Target, a heavy-metal-associated domain-containing protein from Bacillota: MKKLMIMLGNLNCPTCASKVETALARMDGIGSAKVSFGSGVLNIEYDESKVSEERIKQAINRFGVEVTGIFPGKQG

Starting nanobody (VHH): QVQLVESGGGLAQAGGSLRLSCAASGRTISDFLLAWFRQPPGKEREFVAAGFWSDGSTYYADSVKGRFTISRDNAKNTVYLQMNSLKPEDTAVYYCAAADESDDGPYYEFDYWGQGTQVTVSS

Here is the predicted structure of the unmutated complex.
Amino acid sequence: MKKLMIMLGNLNCPTCASKVETALARMDGIGSAKVSFGSGVLNIEYDESKVSEERIKQAINRFGVEVTGIFPGKQG
Amino acid sequence: QVQLVESGGGLAQAGGSLRLSCAASGRTISDFLLAWFRQPPGKEREFVAAGFWSDGSTYYADSVKGRFTISRDNAKNTVYLQMNSLKPEDTAVYYCAAADESDDGPYYEFDYWGQGTQVTVSS
């Protein structure tokens, strides 16, 4: 599985963070999704053969949340 | 633990430049993912730039790409943000943050934050 840190913008409340987490966790191919509200960082693990980075971005955007940067996730 | 103190903020005119510094103490900045975040007036904190220790790679928010550069000086235990071609939209309190790259946690966690330095860009 691939791991990313996705930097979020326009994340205005802890409930919004929970909604993004829940929506991503329901998608086929998502192993884990966790938003740290204080930093606006989404840590995600996903199967590239089942879901694309673009589909992940689209799911996030549906909640009015922006993707402002994408980093490699922590390996380990 | 590590303590972070930002400096170098102030007033700039649009099109101008500033360099922010973040002096670290307590531990070396080796083994840290170092980042700059900013909080514009009346808005939430947002990502600006990050640099990894492990491979030296750097990442930037789209709004600052080509204008801002993150760097580090391990001898001075300091991380910098060079800010060029400043815009009024860059007005914010800028925060230095650090995540330990070497700990056993499953994620990079920005556990260490500075107190912030104000940058104001006038038109």

The site lay across the target's strands and an adjoining loop. Binder F47, A50, F52 and Y59 gathered around target F71, while framework F37 and F47 covered target M7. The binder's CDR3 reached target M5, K34, V41, N43, G73 and K74.

Numbering runs sequentially along each chain rather than by an antibody scheme. All structures and effects on binding were computed, not measured.

## Mutant 1: F52L+Y59F+F110V

With F52L+Y59F+F110V, predicted affinity fell sharply from the start. Binder F52 had rested on target F71, Y59 on target F71 and P72, and F110 on target V41. The mutant could not be placed reliably. Lost aromatic surface may have mattered, but no swap could be singled out.

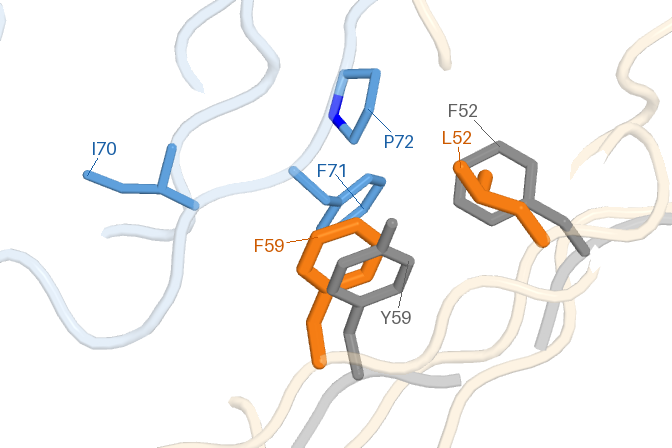
Y59F and F52L beside target I70, F71 and P72, with old side chains gray, new ones orange and target residues blue. Throughout, dashed lines are the polar contacts of just the one model drawn; the discussion ignores those that don't recur across predictions.

## Mutant 2: Y108A

Y108A alone caused a steep fall in predicted affinity. The tyrosine had lain against target M5, G73 and K74, and no dependable complex emerged without it. In this background, alanine was probably too small to replace that packing.

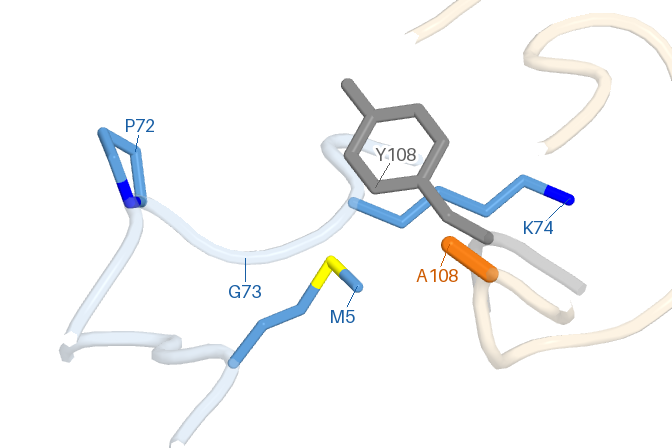
Y108A near target M5, G73 and K74.

## Mutant 3: L33N+F110Y

For L33N+F110Y, predicted affinity fell. Binder L33 had grazed target M5, and F110 had covered target V41. Both swaps added polarity beside hydrophobic residues, a plausible cost, though the new binding geometry was uncertain.

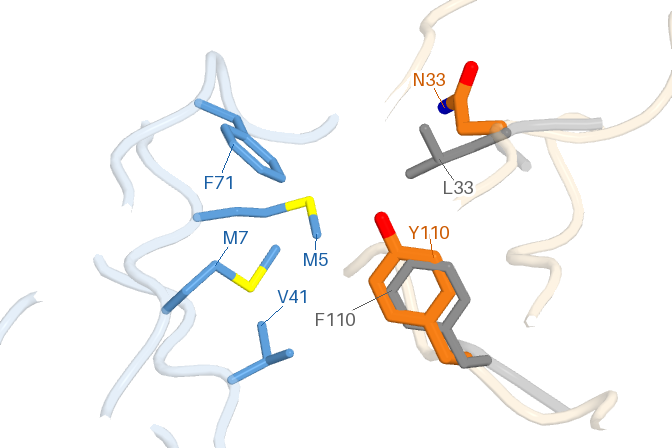
F110Y and L33N with target M5, M7, V41 and F71.

## Mutant 4: D104L+G105L+Y107L

D104L+G105L+Y107L lowered predicted affinity. Binder D104 had brushed target K74, G105 had made a backbone hydrogen bond to it, and Y107 had leaned on target K34 and N43. The leucines may have suited this polar patch poorly, but there was no reliable structure to check.

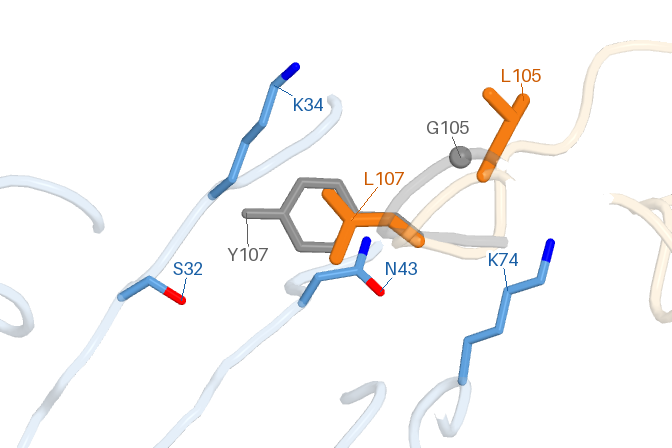
Y107L and G105L beside target K34, N43 and K74.

## Mutant 5: A50V+Y107F

A50V+Y107F left predicted affinity about the same. Binder V50 stayed on target F71, while F107 kept target N43 but lost K34. Elsewhere, binder E44 met target N10 and binder D100 gained a backbone hydrogen bond to target K74, without net benefit. The swaps were not kept.

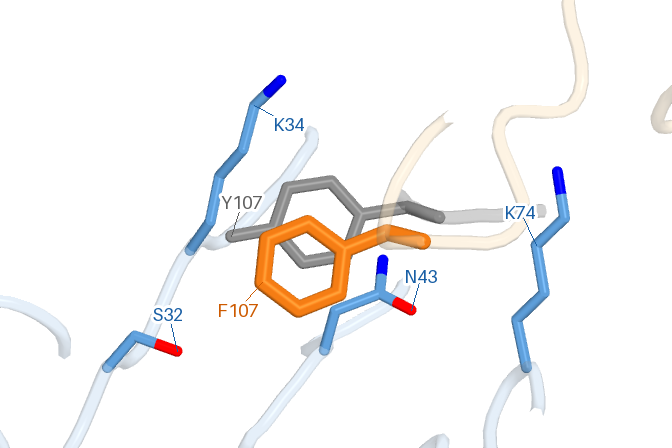
Y107F near target S32, K34 and N43.

## Mutant 6: Y108L

After Y108L, predicted affinity was essentially unchanged, and the swap was not retained. Leucine still touched target M5 and K74 and added a backbone hydrogen bond to target N43, although binder D103 lost its salt bridge to K74. Unlike alanine, it apparently had enough bulk to stand in for the ring here.

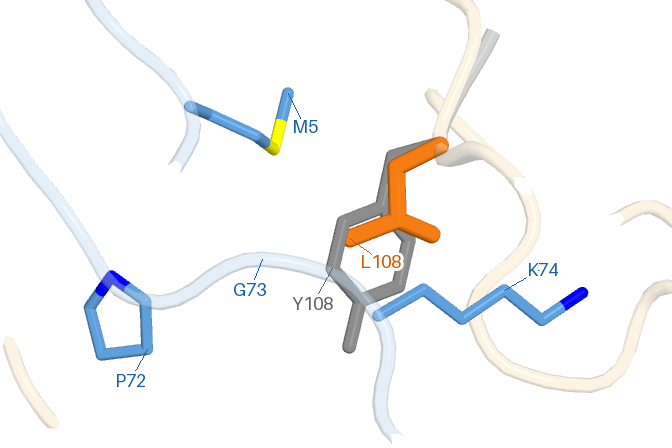
Y108L with target M5, G73 and K74.

## Mutant 7: Y107A

Y107A made little difference to predicted affinity. Alanine gave up target K34 but still reached N43, suggesting that the tyrosine ring contributed little in this setting. The starting nanobody remained the best design so far.

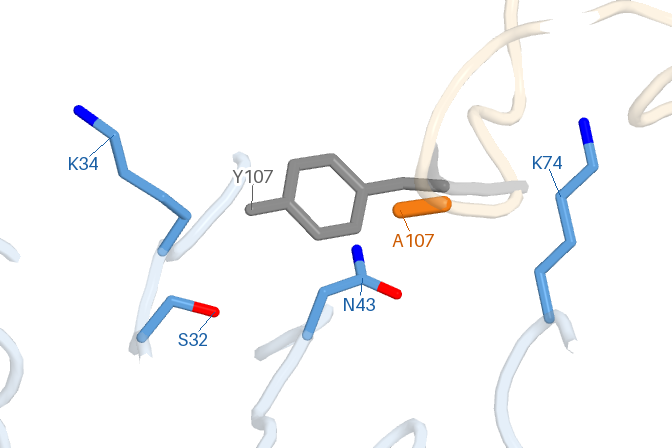
Y107A beside target S32, K34 and N43.

## Mutant 8: Y59N+Y107F+E109R

Y59N+Y107F+E109R brought a fall in predicted affinity. Binder Y59 had covered target F71 and P72, Y107 had met target K34 and N43, and E109 had skimmed target S36. The new contacts could not be established. Lost packing at 59 or positive charge near target K34 might have been responsible.

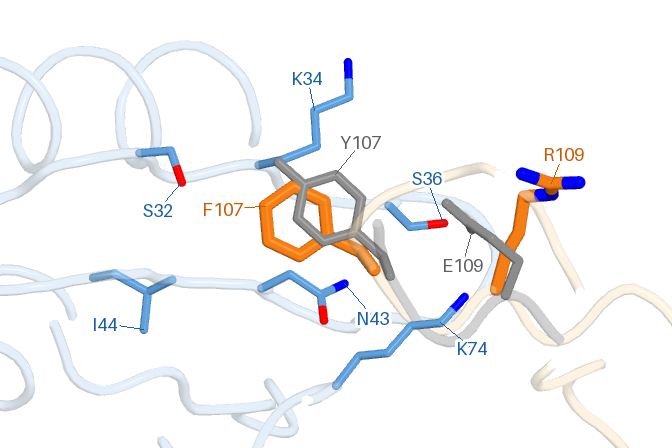
Y107F and E109R near target K34, S36 and N43.

## Mutant 9: F52R+Y107F+Y108A

With F52R+Y107F+Y108A, predicted affinity rose, making this the best design so far. Binder R52 traded packing on target F71 for a hydrogen bond to the P72 backbone. F107 spread across target S32, K34, N43 and I44, and A108 replaced the tyrosine's packing with a backbone hydrogen bond to target N43.

Binder L33 also reached target F71, P106 made a backbone hydrogen bond to target K3, and E109 formed a salt bridge with target K34. Y108A had been costly alone, so the combination probably let CDR3 settle differently.

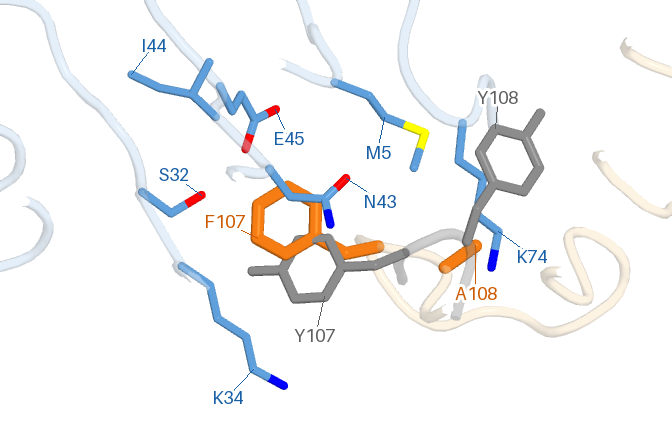
Y107F and Y108A with target M5, S32, K34, N43 and I44.

## Mutant 10: S57G

Adding S57G raised predicted affinity, and the swap was carried forward. Neither residue at this CDR2 position touched the target consistently, so contacts did not explain the gain.

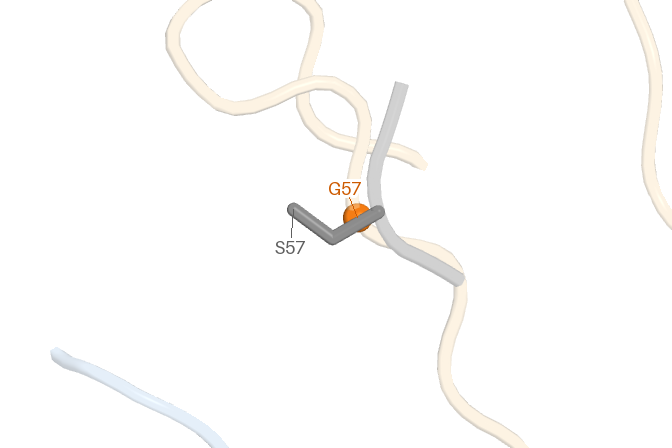
S57G, with no target residue near enough to draw.

## Mutant 11: L33V+A108F+F110Y

L33V+A108F+F110Y sent predicted affinity far below that of mutant 10. Binder L33 had contacted target M5 and F71, A108 had bonded to target N43, and F110 had covered target M5, S39 and V41. Larger side chains may have crowded CDR3, though no trustworthy arrangement was found.

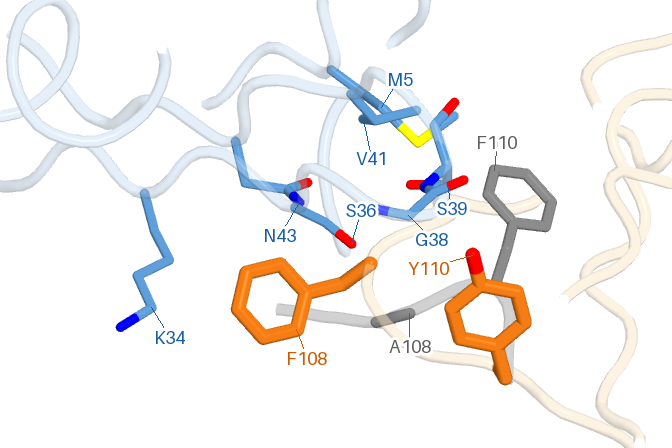
F110Y and A108F beside target M5, S39, V41 and N43.

## Mutant 12: D104N+P106D+F107L

For D104N+P106D+F107L, predicted affinity dropped steeply. Binder position 104 lost its slight touch on target K74, 106 lost its backbone bond to target K3, and L107 kept target K34 and N43 but not S32. Despite new contacts from binder E101 and A108, the salt bridges to target K34 and K74 vanished, as did binder G105's bond to K74, suggesting a displaced loop.

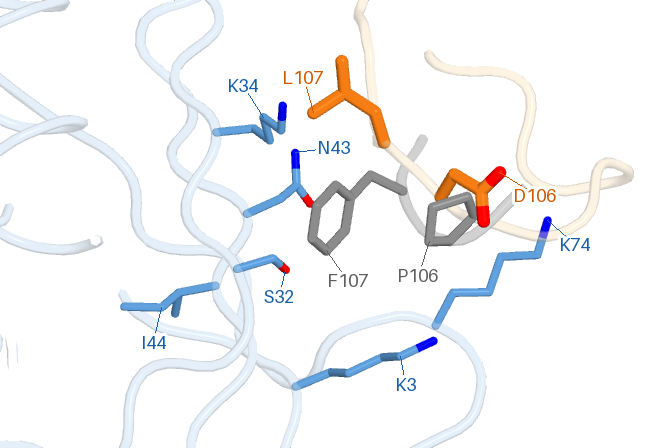
F107L and P106D near target K3, S32, K34 and N43.

## Mutant 13: P106W

P106W by itself produced a large fall in predicted affinity. Proline had made the backbone hydrogen bond to target K3, and the mutant had no well-defined placement. Proline's rigid ring may have held a turn that bulky tryptophan could not.

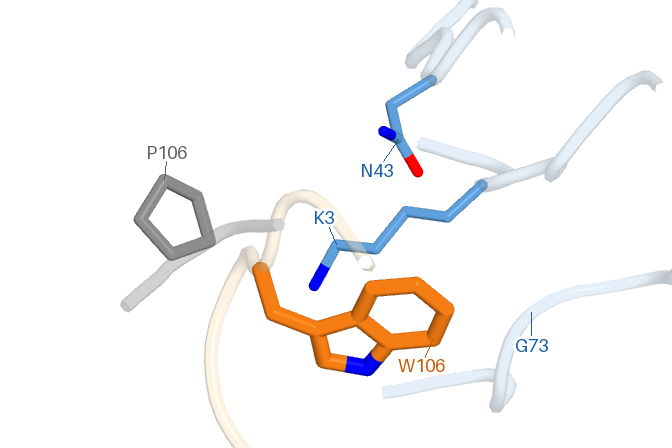
P106W with target K3, N43 and G73.

## Mutant 14: G105W+P106E+A108E

Under G105W+P106E+A108E, predicted affinity fell heavily. Binder W105 kept the backbone bond to target K74, and E108 added contacts with target M5 and K74. However, E106 only grazed target K3, and binder E109 lost its salt bridge to target K34. Those losses, shared with mutant 12, may have outweighed the additions.

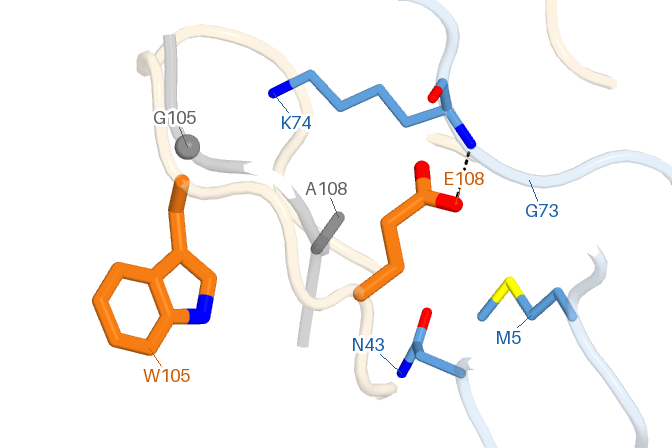
A108E and G105W beside target M5, N43 and K74.

## Mutant 15: W53L+G105S

W53L+G105S lifted predicted affinity above that of mutant 10, and both swaps were kept. Binder position 53 had no lasting target contact before or after, and S105 preserved glycine's backbone bond to target K74. The contacts left the rise unexplained.

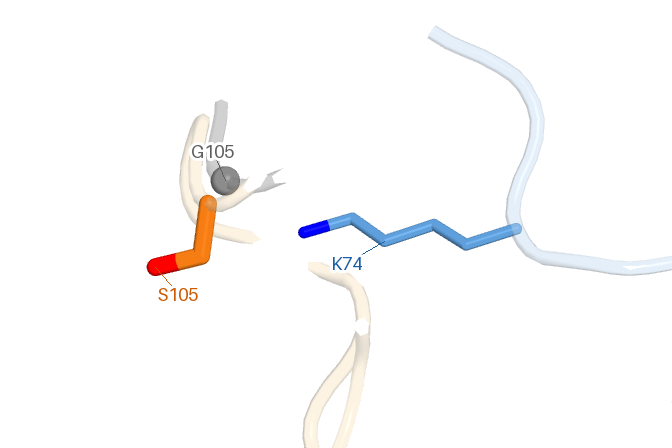
G105S near target K74.

## Mutant 16: L34M+A50V+Y59L

With L34M+A50V+Y59L, predicted affinity rose, giving a new best design so far. Binder L59 left target P72 and lay against M7, G69 and F71. V50 stayed on target F71, and position 34 remained out of steady contact.

Binder R52 gained packing on target F71 as F47 lost it, F37 reached target S39, F107 reached target I44, and E101 left target K74. A better hydrophobic fit around F71 seemed plausible, though no swap was isolated.

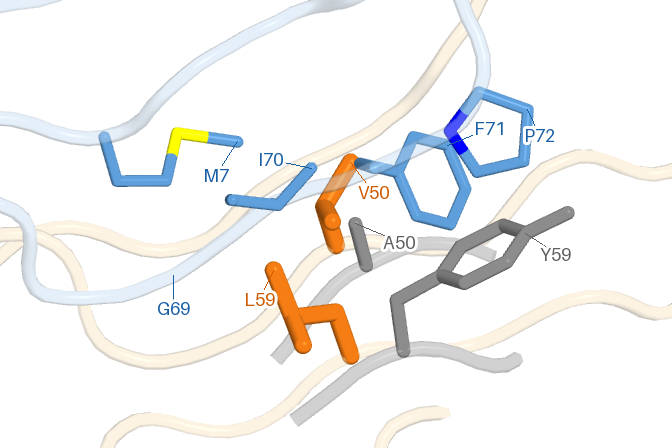
Y59L and A50V with target M7, G69, F71 and P72.

## Mutant 17: S105D+F107S+E109Y

S105D+F107S+E109Y cut predicted affinity severely. Binder D105 lost the bond to target K74, and S107 merely brushed target K34 where phenylalanine had packed broadly. Y109 touched target N43 but gave up the K34 salt bridge and S36 hydrogen bond. Binder D103's salt bridge and P106's backbone bond also disappeared, suggesting that much of CDR3 had loosened.

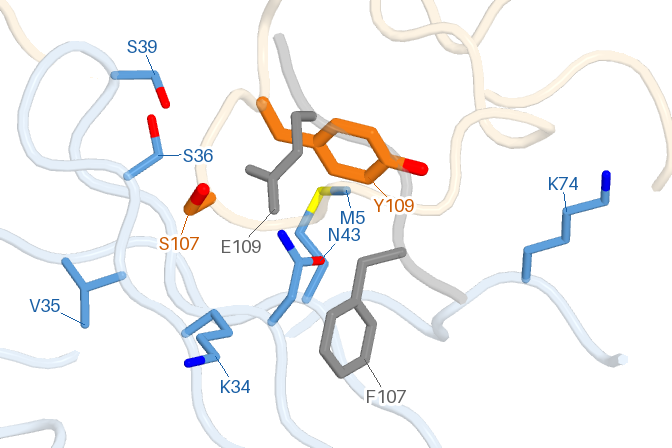
E109Y and F107S beside target K34, S36 and N43.

## Mutant 18: V50A+R52S+F107Y

After V50A+R52S+F107Y, predicted affinity fell sharply. Binder V50 and R52 had rested on target F71, R52 had bonded to the target P72 backbone, and F107 had spanned target S32, K34 and N43 to E45. No reliable complex resulted. Thinner packing around F71 or a poorly accommodated hydroxyl at 107 could have contributed.

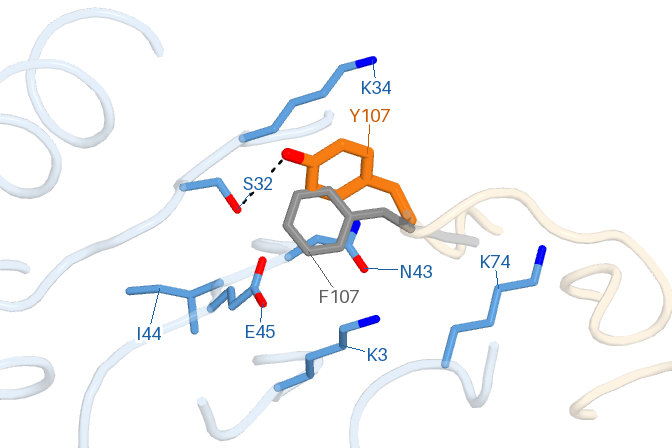
F107Y near target S32, K34, N43, I44 and E45.

## The resulting design and the target's preferences

Mutant 16 was the best overall, with predicted affinity far above the start. It carried L34M+A50V+F52R+W53L+S57G+Y59L+G105S+Y107F+Y108A.

Final sequence: QVQLVESGGGLAQAGGSLRLSCAASGRTISDFLMAWFRQPPGKEREFVAVGRLSDGGTLYADSVKGRFTISRDNAKNTVYLQMNSLKPEDTAVYYCAAADESDDSPFAEFDYWGQGTQVTVSS

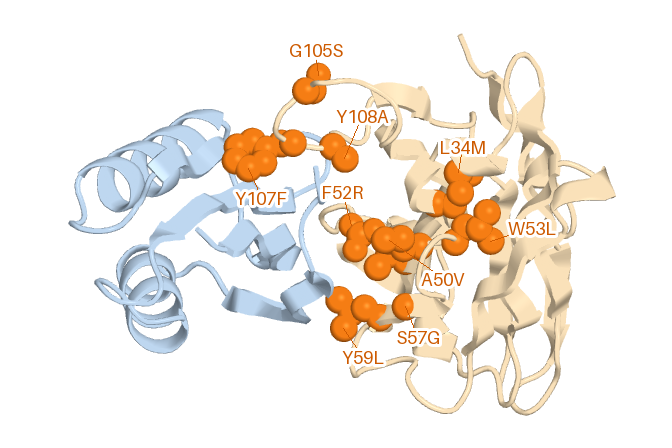
The final complex, with the target pale blue, the binder pale orange and side chains that differ from the start as orange spheres.

The predictions favored hydrophobic cover over target M5, M7, V41 and F71, supplied by aliphatic side chains at binder 33, 50 and 59 and phenylalanines at 47 and 110. Arginine suited binder 52, where it both lay on target F71 and bonded to the P72 backbone.

In CDR3, they favored acidic residues at 103 and 109 to pair with target K74 and K34, proline at 106, and phenylalanine at 107 across the strands. Binder 105, 106 and 108 made backbone hydrogen bonds to target K74, K3 and N43, respectively, so loop shape probably mattered alongside side-chain chemistry. Alanine at 108 was favored in company with R52 and F107, but not alone.

The clearest swap to avoid was P106W. Every mutant that replaced binder E109 or F110 also had lower predicted affinity, as did those that replaced F107 once it was established, although other swaps always came with them. Extra contacts elsewhere did not rescue predicted affinity in mutants that lost the salt bridge to target K34.